# Minibinder variants against a DUF1826 domain-containing protein

The target is a DUF1826 domain-containing protein from Alphaproteobacteria, possibly a single domain of it.

Target sequence: MEVIELPGADCPVAIVDGLAATPERWREQAVGGDYAHRGDFYPGQRKPVDPAYFQDIGQRLGAIMRSVFGCRNSLKVDRALYSIVSTQPDQLSLAQCIPHIDDVAPGSYAMVHYLAHTAFGGTAFYRQRSTGFAQVAAAQHRTYLAALESDLAAHGRPAPGYIQGDTLAFAQIGSVDFAYNRAVIYPGNLLHCSIARPDVGHPDDPLAGRLTIAGFFHAD

Starting minibinder, 66 residues: MKIRYYKDMSLAEKIKELARELMREAYGAGQLRLFEEHVEKVSKILKGKADDEVTEEDLKKVEKLL

A model of the two together, with the target as the first chain:
């Protein structure tokens, strides 16, 4: 297990290799069922994960939350989603061309579990240049959104395309490489996005595409 | 540490977690108006009910928002 620190953030990011004991089980269950595009914020398709997934990984997740994030009281695990980054670059919405947060609450966490054999891009973390925010807590959220609007007015909209490194409004402050059966765990208020390598394409097939499980949970 | 899974939560807790899932869409979109819209949709379903007044029908209605 590796723990990284991000410049400008007050929290660690946990990197865990070999998260699932039987990762092929979860890849196989990604096949079939109805994937849906979840609005304009996720650049691809998602479907719910069988609840047995969290029963399989929950003890390891609990140990990580205790040892890395100091959460010793409780862990409440929400639904997880199979996720495939499959939107073609020229079809991305504005929201899909900028980094984002998942939640402003301090006890909210996200996990991305990489389940593709192809070395797709992993996850990148960002700081908004104009405010210096790497984490956007509840008290900062209005300021962050006002600055985002001001940045867009000053710089124009980004051209449609997956983010690669620094942008005019955002500085990359860290990243985690894609690796089969690796998980990345971080607070939900960190600015982040998926890295989608242009040289490997954007297949929508669960077994050929950039397959992940996105998990969300609360711990204290 | 106590670990609690979504499938084992009460109806009121499940509704709260689904509402957070809906709010993650608003955070991802970066648009303040979506927060207000999502809060209003859930509020119309719950109609001010206390935690012990929510029903399976309420849960199903919240699920359809996703």
């Amino acid at each position: 297990m590796e723990v990284i620190e991000l410049p400008g953030a007050d929290c660690p990011v946990a990197i865990v290799d070999g998260l699932a004991a039987t990762p092929e089980r979860w890849r196989e269950q990604a096949v079939g069922g109805d994937y849906a595009h979840r609005g304009d914020f996720y650049p691809g398709q998602r479907k719910p994960v069988d609840p047995a997934y969290f029963q399989d990984i929950g003890q390891r997740l609990g140990a990580i939350m205790r040892s890395v994030f100091g959460c010793r009281n409780s862990l409440k695990v929400d639904r997880a989603l199979y996720s495939i980054v499959s939107t073609q670059p020229d079809q991305l919405s504005l929201a899909q061309c900028i980094p984002h947060i998942d939640d402003v609450a301090p006890g909210s966490y996200a996990m991305v579990h990489y389940l593709a054999h192809t070395a797709f891009g992993g996850t990148a973390f960002y700081r908004q240049r104009s405010t210096g925010f790497a984490q956007v807590a509840a008290a900062q959220h209005r300021t962050y959104l006002a600055a985002l609007e001001s940045d867009l007015a000053a710089h124009g909209r980004p051209a449609p395309g997956y983010i690669q490194g620094d942008t005019l409004a955002f500085a990359q402050i860290g990243s985690v490489d894609f690796a089969y059966n690796r998980a990345v765990i971080y607070p939900g208020n960190l600015l982040h996005c998926s890295i989608a390598r242009p040289d490997v394409g954007h297949p929508d097939d669960p077994l050929a595409g950039r397959l992940t499980i996105a998990g969300f949970f609360h711990a204290d | 540490m106590k670990i609690r899974y979504y499938k084992d939560m009460s109806l009121a807790e499940k509704i709260k977690e689904l509402a957070r899932e809906l709010m993650r869409e608003a955070y991802g979109a970066g648009q303040l108006r979506l927060f207000e819209e999502h809060v209003e949709k859930v509020s119309k379903i719950l109609k001010g009910k206390a935690d012990d007044e929510v029903t399976e029908e309420d849960l199903k209605k919240v699920e359809k928002l996703l």

In the starting model, the binder's N-terminal strand pairs with the target backbone from Asn73 to Val77, placing side chains near the target helix that holds Phe54. The binder's first helix crosses a charged surface formed by target Arg38, Asp78 and Arg79, and reaches the target loop from Ile101 to Val104. Its second helix meets target His141 and Leu145.

All structures and effects on binding are computed predictions, plausible but never measured. Each step makes a substitution in the best design so far and is compared with that design.

## The paired strand and the charged face of the first helix

Step 1 makes R4I, which scores above the starting design. Binder Arg4 forms backbone hydrogen bonds with target Leu75 and Val77 and lies against target Lys76, and Ile4 does the same. Elsewhere, binder Tyr6 loses its contact with target Asp78, and binder Leu66 its backbone hydrogen bond to target Arg38.

With no new contact to explain it, the gain probably comes from the side chain's character. Isoleucine is β-branched, favors a strand, and offers an uncharged surface to the aliphatic part of target Lys76. R4I is carried forward.

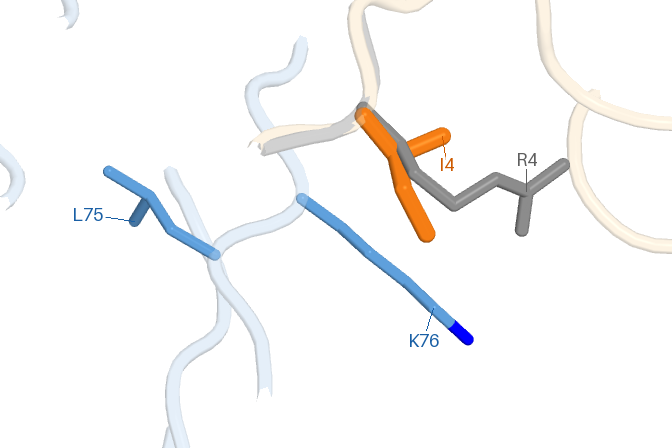
R4I beside target Leu75 and Lys76, with the old side chain in gray, the new one in orange and target residues in blue. Each close-up shows one of several predicted models, with close polar atoms joined by dashes; the text follows the consensus of the predictions, so the two can differ.

In step 2, with E21K, the modelled interface deteriorates. In the best design so far, Glu21 on the binder's first helix forms salt bridges with target Arg38 and Arg79. The lysine variant cannot be placed reliably, so its contacts are unknown. A likely cause is that reversing the charge turns attraction to both arginines into repulsion. Glu21 stays.

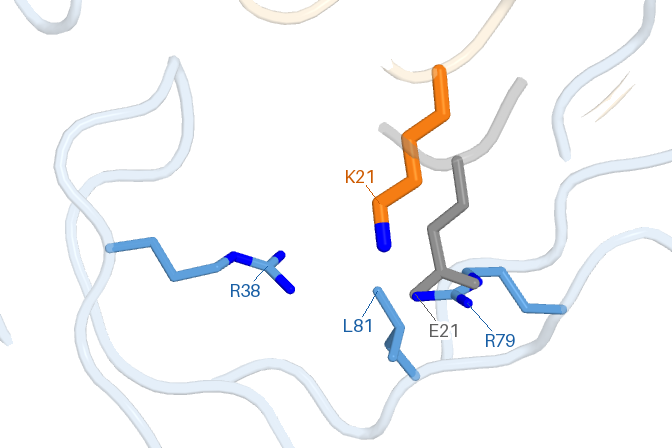
E21K with target Arg38, Arg79 and Leu81.

Step 3, K2N, scores about level with the best design so far. Lysine and asparagine at this binder strand position make the same backbone hydrogen bonds with target Asn73 and Leu75. Because the contact runs through the main chain, the side chain seems to matter little, at least between these two polar residues. Lys2 is retained.

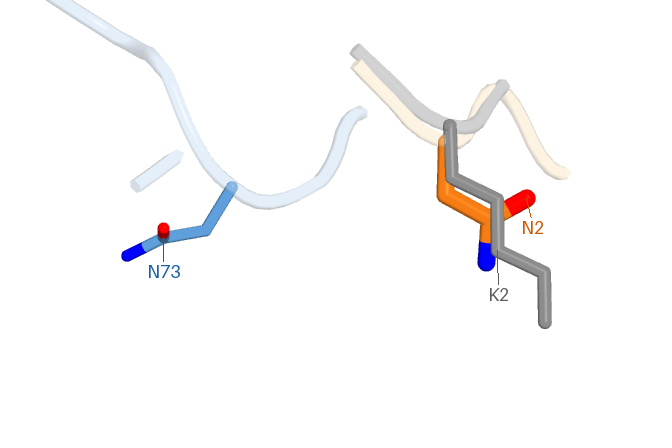
K2N next to target Asn73.

Step 4 introduces R24W and scores below the best design so far. Binder Arg24, about a helical turn beyond Glu21, forms a salt bridge with target Asp78 and rests against target Asp102 and Phe216. With tryptophan, the prediction gives no dependable arrangement of the complex. An indole ring might suit a neighboring phenylalanine, but it is rigid and has no positive charge for the aspartates, which may account for the loss. The substitution is dropped.

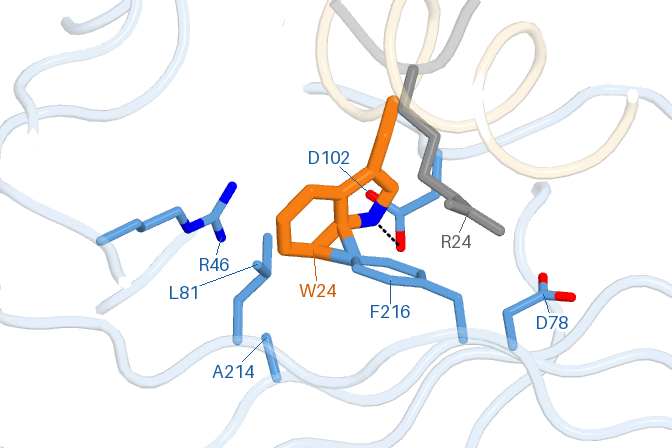
R24W among target Arg46, Asp78, Leu81, Asp102, Ala214 and Phe216.

With R24V in step 5, the modelled interface also deteriorates. The variant's position on the target is uncertain, but valine can neither pair with target Asp78 nor match arginine's reach toward target Phe216, and it is less at home in a helix. Since a large and a small hydrophobic residue both do worse, the position appears to need arginine's combination of length and charge. The binder keeps Arg24.

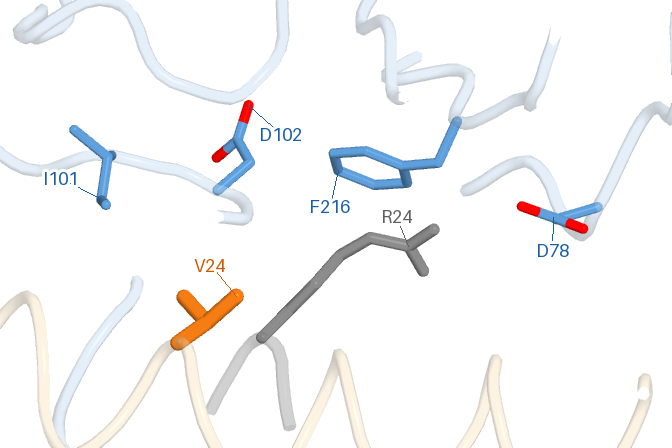
R24V with target Asp78, Ile101, Asp102 and Phe216.

## Strand side chains facing the target helix

Step 6, Y5I, scores far below the best design so far. Binder Tyr5 extends from the paired strand to lie against target Phe54 and Gln55, whereas the isoleucine variant finds no convincing placement. Isoleucine helps at binder position 4, but adjacent side chains on a strand point to opposite faces and meet different surroundings. Here, a preference for strands apparently cannot make up for losing a broad, flat ring. Tyr5 remains.

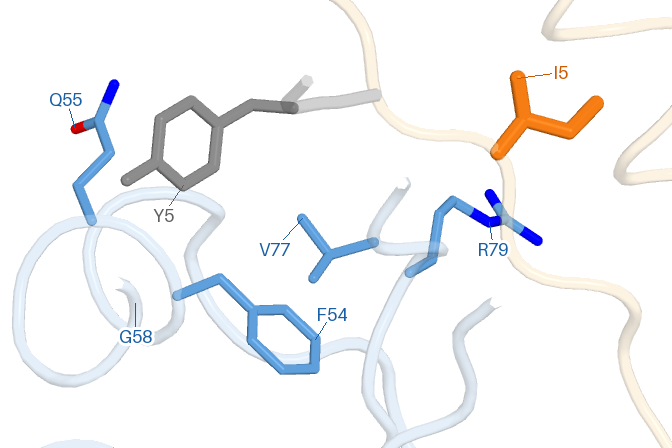
Y5I, laid onto the earlier design's pose, with target Phe54, Gln55, Gly58, Val77 and Arg79.

Step 7 makes I3R, and the modelled interface deteriorates sharply. Binder Ile3 shares a strand face with Tyr5 and fits against target Gly58, Gln59 and Leu75. No trustworthy model of the complex emerges with arginine. Glycine lets a neighboring side chain come close to the helix backbone, and leucine adds a nonpolar wall, so the spot probably accommodates a compact hydrophobic group much better than a long, charged one. Ile3 is kept.

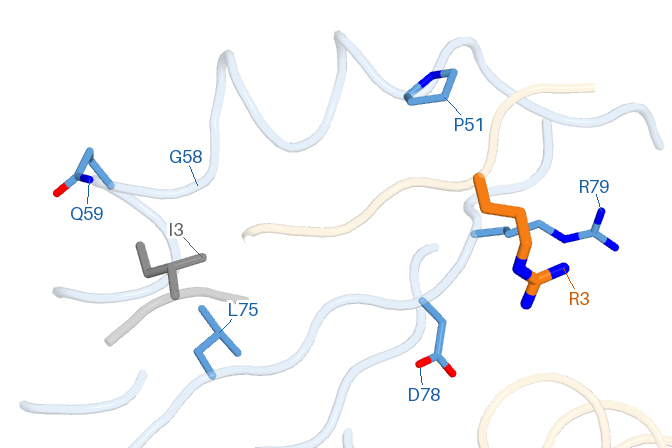
I3R, overlaid on the earlier design's pose, with target residues including Gly58, Gln59 and Leu75.

## The target loop around Ile101

In step 8, Y27D scores below the best design so far. Tyr27, near the end of the binder's first helix, spreads across target Ile101, Asp102, Asp103, Val104 and His141. Asp27 still touches Ile101 and hydrogen-bonds to His141, but gives up the rest of that loop.

Other contacts shift too. Binder Tyr6 gains contact with target Asp78, binder Arg20 with target Asp103, and binder Glu36 forms a salt bridge with target Arg142. Meanwhile, binder Arg24 loses its salt bridge to target Asp78, and binder Glu25 leaves target Phe41. Reduced coverage of the loop and a negative charge near its aspartates plausibly contribute to the decline. Y27D is set aside.

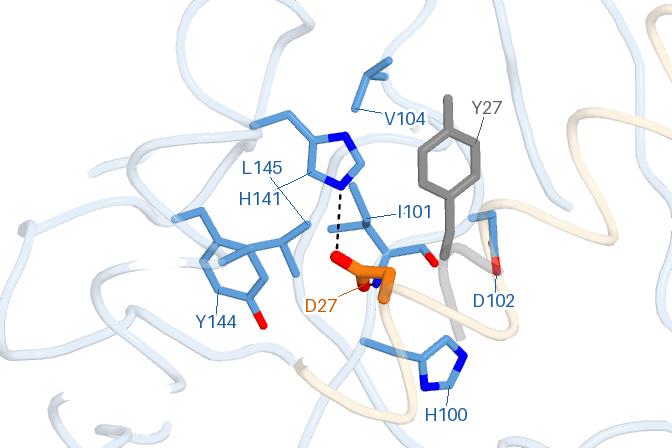
Y27D with target His100, Ile101, Asp102, Val104, His141, Tyr144 and Leu145.

Step 9 tries Y27R, which scores far below the best design so far. Target Asp102 and Asp103 might seem to invite a positive charge, yet the model cannot settle on a position for this variant. As both charges do worse than tyrosine, the loop seems to reward the packing of a neutral ring more than charge pairing. The contacts do not show why arginine costs more than aspartate. Binder Tyr27 stays.

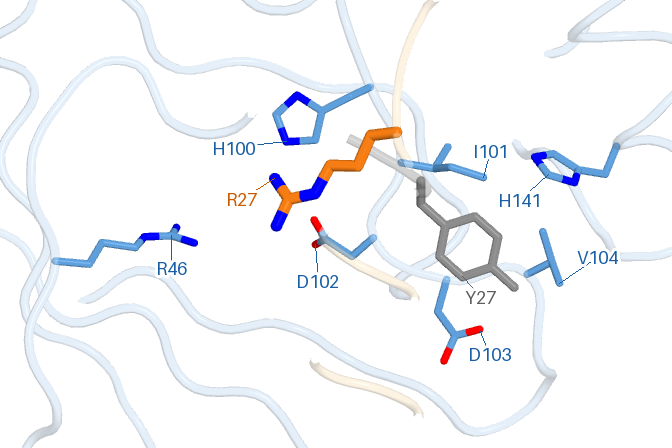
Y27R, laid onto the earlier design's pose, with target Arg46, His100 through Val104, and His141.

## Along target Lys76 and Val77

With I4E in step 10, the modelled interface deteriorates greatly. Binder Ile4 pairs through its backbone with target Leu75 and Val77 and leans on target Lys76. Glutamate could in principle form a salt bridge with that lysine, but the variant has no reliable docked arrangement.

This refines the reading of step 1. If relieving repulsion from target Lys76 were all that mattered, a negative charge should help. Isoleucine instead beats both arginine and glutamate, which points toward strand preference and nonpolar packing. Ile4 is retained.

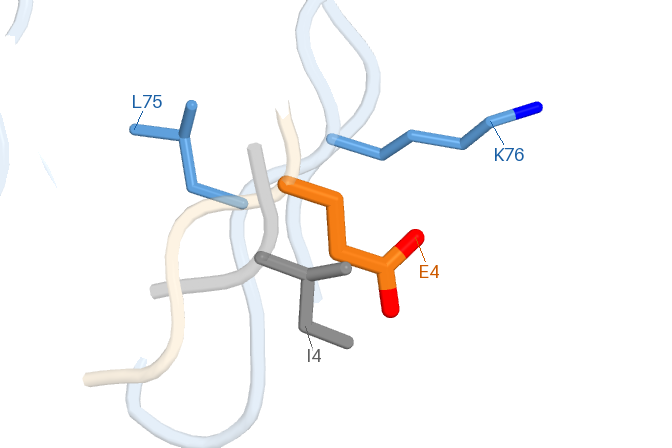
I4E beside target Leu75 and Lys76.

Y6V, in step 11, scores far below the best design so far. Binder Tyr6 sits just past the strand, extending the backbone pairing with target Val77 while lying against target Arg79. Where the valine variant would sit is unclear. Valine has the same backbone groups, so the loss presumably starts with the side chain: an aromatic ring can lie along an arginine, covering a surface that a short, branched residue cannot. Tyr6 remains.

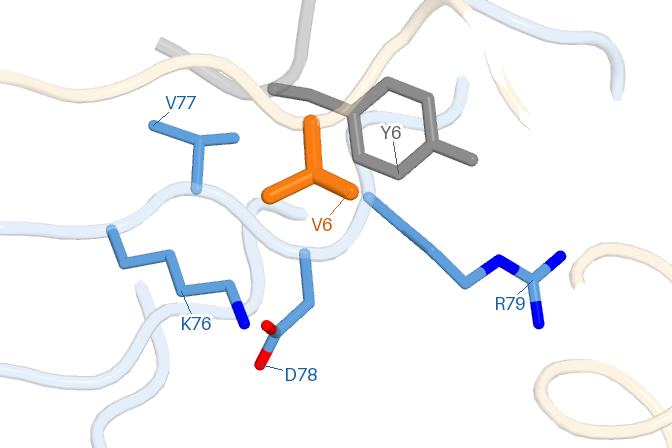
Y6V with target Lys76, Val77, Asp78 and Arg79.

Step 12, Y5F, leaves the score essentially unchanged. Binder Phe5 keeps tyrosine's contacts with target Phe54 and Gln55 and adds target Val77. Elsewhere, binder Glu21 comes close to the like-charged target Asp78, binder Tyr6 loses contact with target Arg79, and binder Glu17 loses its hydrogen bond to target His218. These shifts have little net effect, and the hydroxyl at position 5 looks dispensable. With no clear gain, Tyr5 is kept.

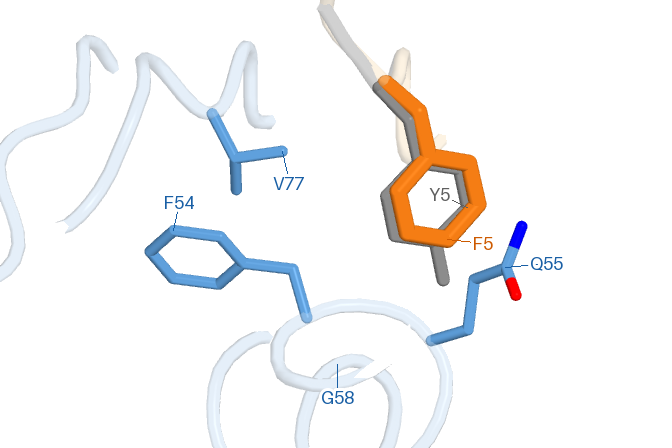
Y5F with target Phe54, Gln55, Gly58 and Val77.

Step 13 makes Y5T, and the modelled interface deteriorates severely. Threonine removes the ring that meets target Phe54 and Gln55, and the binder's placement becomes uncertain. Both β-branched residues tried at binder position 5 do much worse, while phenylalanine holds level, suggesting that the aromatic ring is what this site needs. Y5T is not carried forward.

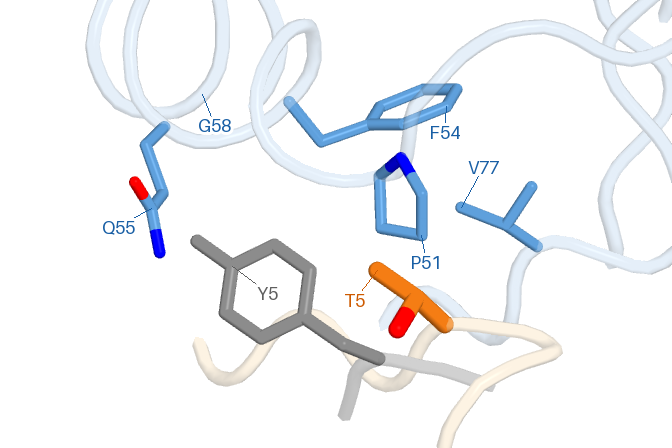
Y5T with target Pro51, Phe54, Gln55, Gly58 and Val77.

## Around the ends of the first helix

In step 14, Q31N scores above the best design so far. Gln31, in the loop between the binder's first and second helices, has no consistent contact with the target, and Asn31 only grazes target Leu145. Binder Tyr6 also regains contact with target Asp78. These small changes do not clearly explain the gain. Asparagine readily adopts turn conformations and may suit the loop better, though that is conjecture. Q31N is carried forward with R4I.

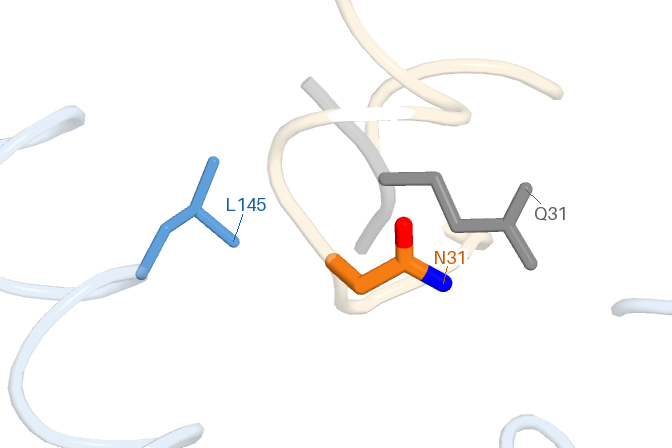
Q31N near target Leu145.

Step 15 makes E17A, and the modelled interface improves greatly. Glu17, on the binder's first helix, presses against target Asp78, bringing two negative charges together. Ala17 hardly reaches that aspartate. At the same time, binder Arg20 gains a salt bridge with target Asp78, and binder His38 comes to rest on target Phe41.

The likely explanation is that alanine removes a repulsion, supports the helix, and leaves binder Arg20 free to pair with the target. A residue can be in contact with the target and still be a liability. E17A joins the best design so far.

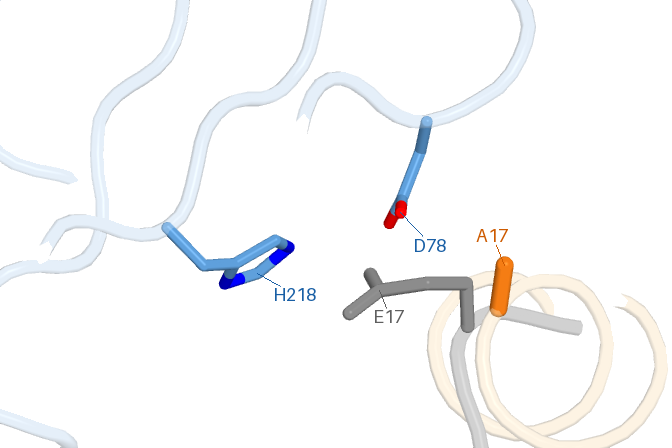
E17A with target Asp78 and His218.

## The binder's C-terminus

Step 16, L66E, scores about the same as the best design so far. The binder's terminal Leu66 only brushes target Ala36, Arg38 and Arg79, and Glu66 has similarly faint contact with target Ala36, His37 and Arg38. No salt bridge appears despite the nearby arginine, perhaps because a chain end is too mobile and exposed to hold one. Leu66 stays.

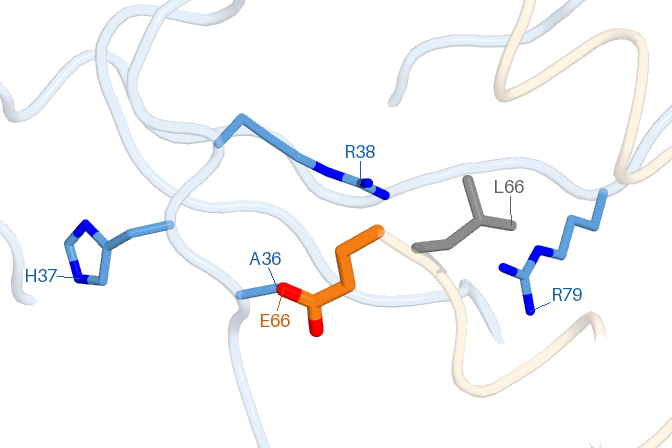
L66E with target Ala36, His37, Arg38 and Arg79.

With L65Y in step 17, the modelled interface neither improves nor deteriorates appreciably. This position in the binder's third helix makes no lasting contact with the target as either leucine or tyrosine, which probably explains why adding a ring changes little. Leu65 is retained.

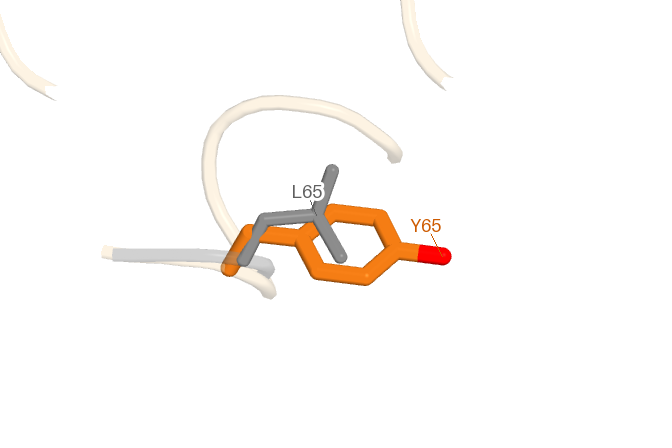
L65Y on the binder, with no target residue close enough to be drawn.

## The whole interface

The best design overall is R4I/E17A/Q31N. It scores far above the starting design, and its interface is predicted with confidence.

Final sequence: MKIIYYKDMSLAEKIKALARELMREAYGAGNLRLFEEHVEKVSKILKGKADDEVTEEDLKKVEKLL

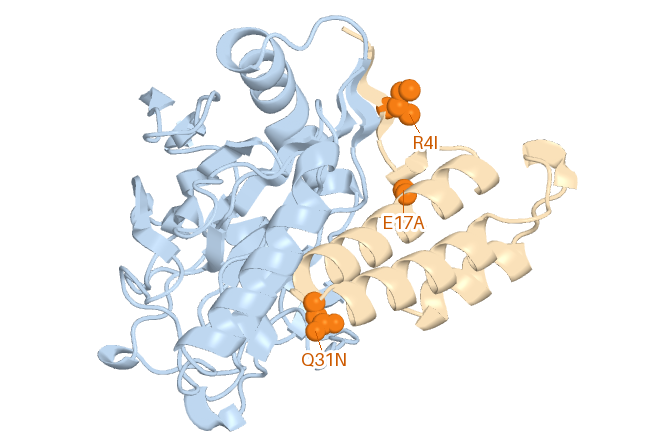
The final complex, with the target in pale blue, the binder in pale orange and side chains that differ from the start as orange spheres.

The predictions favor a binder strand that pairs with the target backbone at Asn73, Leu75 and Val77. Along it, they favor a compact hydrophobic residue at binder position 3 against target Leu75, and a nonpolar strand former at position 4 beside target Lys76; isoleucine serves at both. Binder position 5 takes tyrosine or phenylalanine against target Phe54, and position 6 favors tyrosine against target Arg79.

On the binder's first helix, the predictions favor complementary charges: Glu21 toward target Arg79, and Arg20 and Arg24 toward target Asp78, with a small neutral residue at position 17. Binder Tyr27 covers the target's Ile101 loop and His141, and asparagine is preferred to glutamine at binder position 31. The final model also pairs binder Glu25 with target Arg38, and sets binder Leu32, Phe35 and Glu36 against the target helix bearing His141, Arg142 and Leu145. These positions, like binder Arg20, are not tested directly. Binder positions 2, 65 and 66 tolerate the substitutions tried.

For predicted binding, the things to avoid in the binder are charged side chains at positions 3, 4 and 27, loss of the ring at 5 or 6, hydrophobic replacements for Arg24, a positive charge at 21 facing the target's arginines, and a negative charge at 17 beside target Asp78.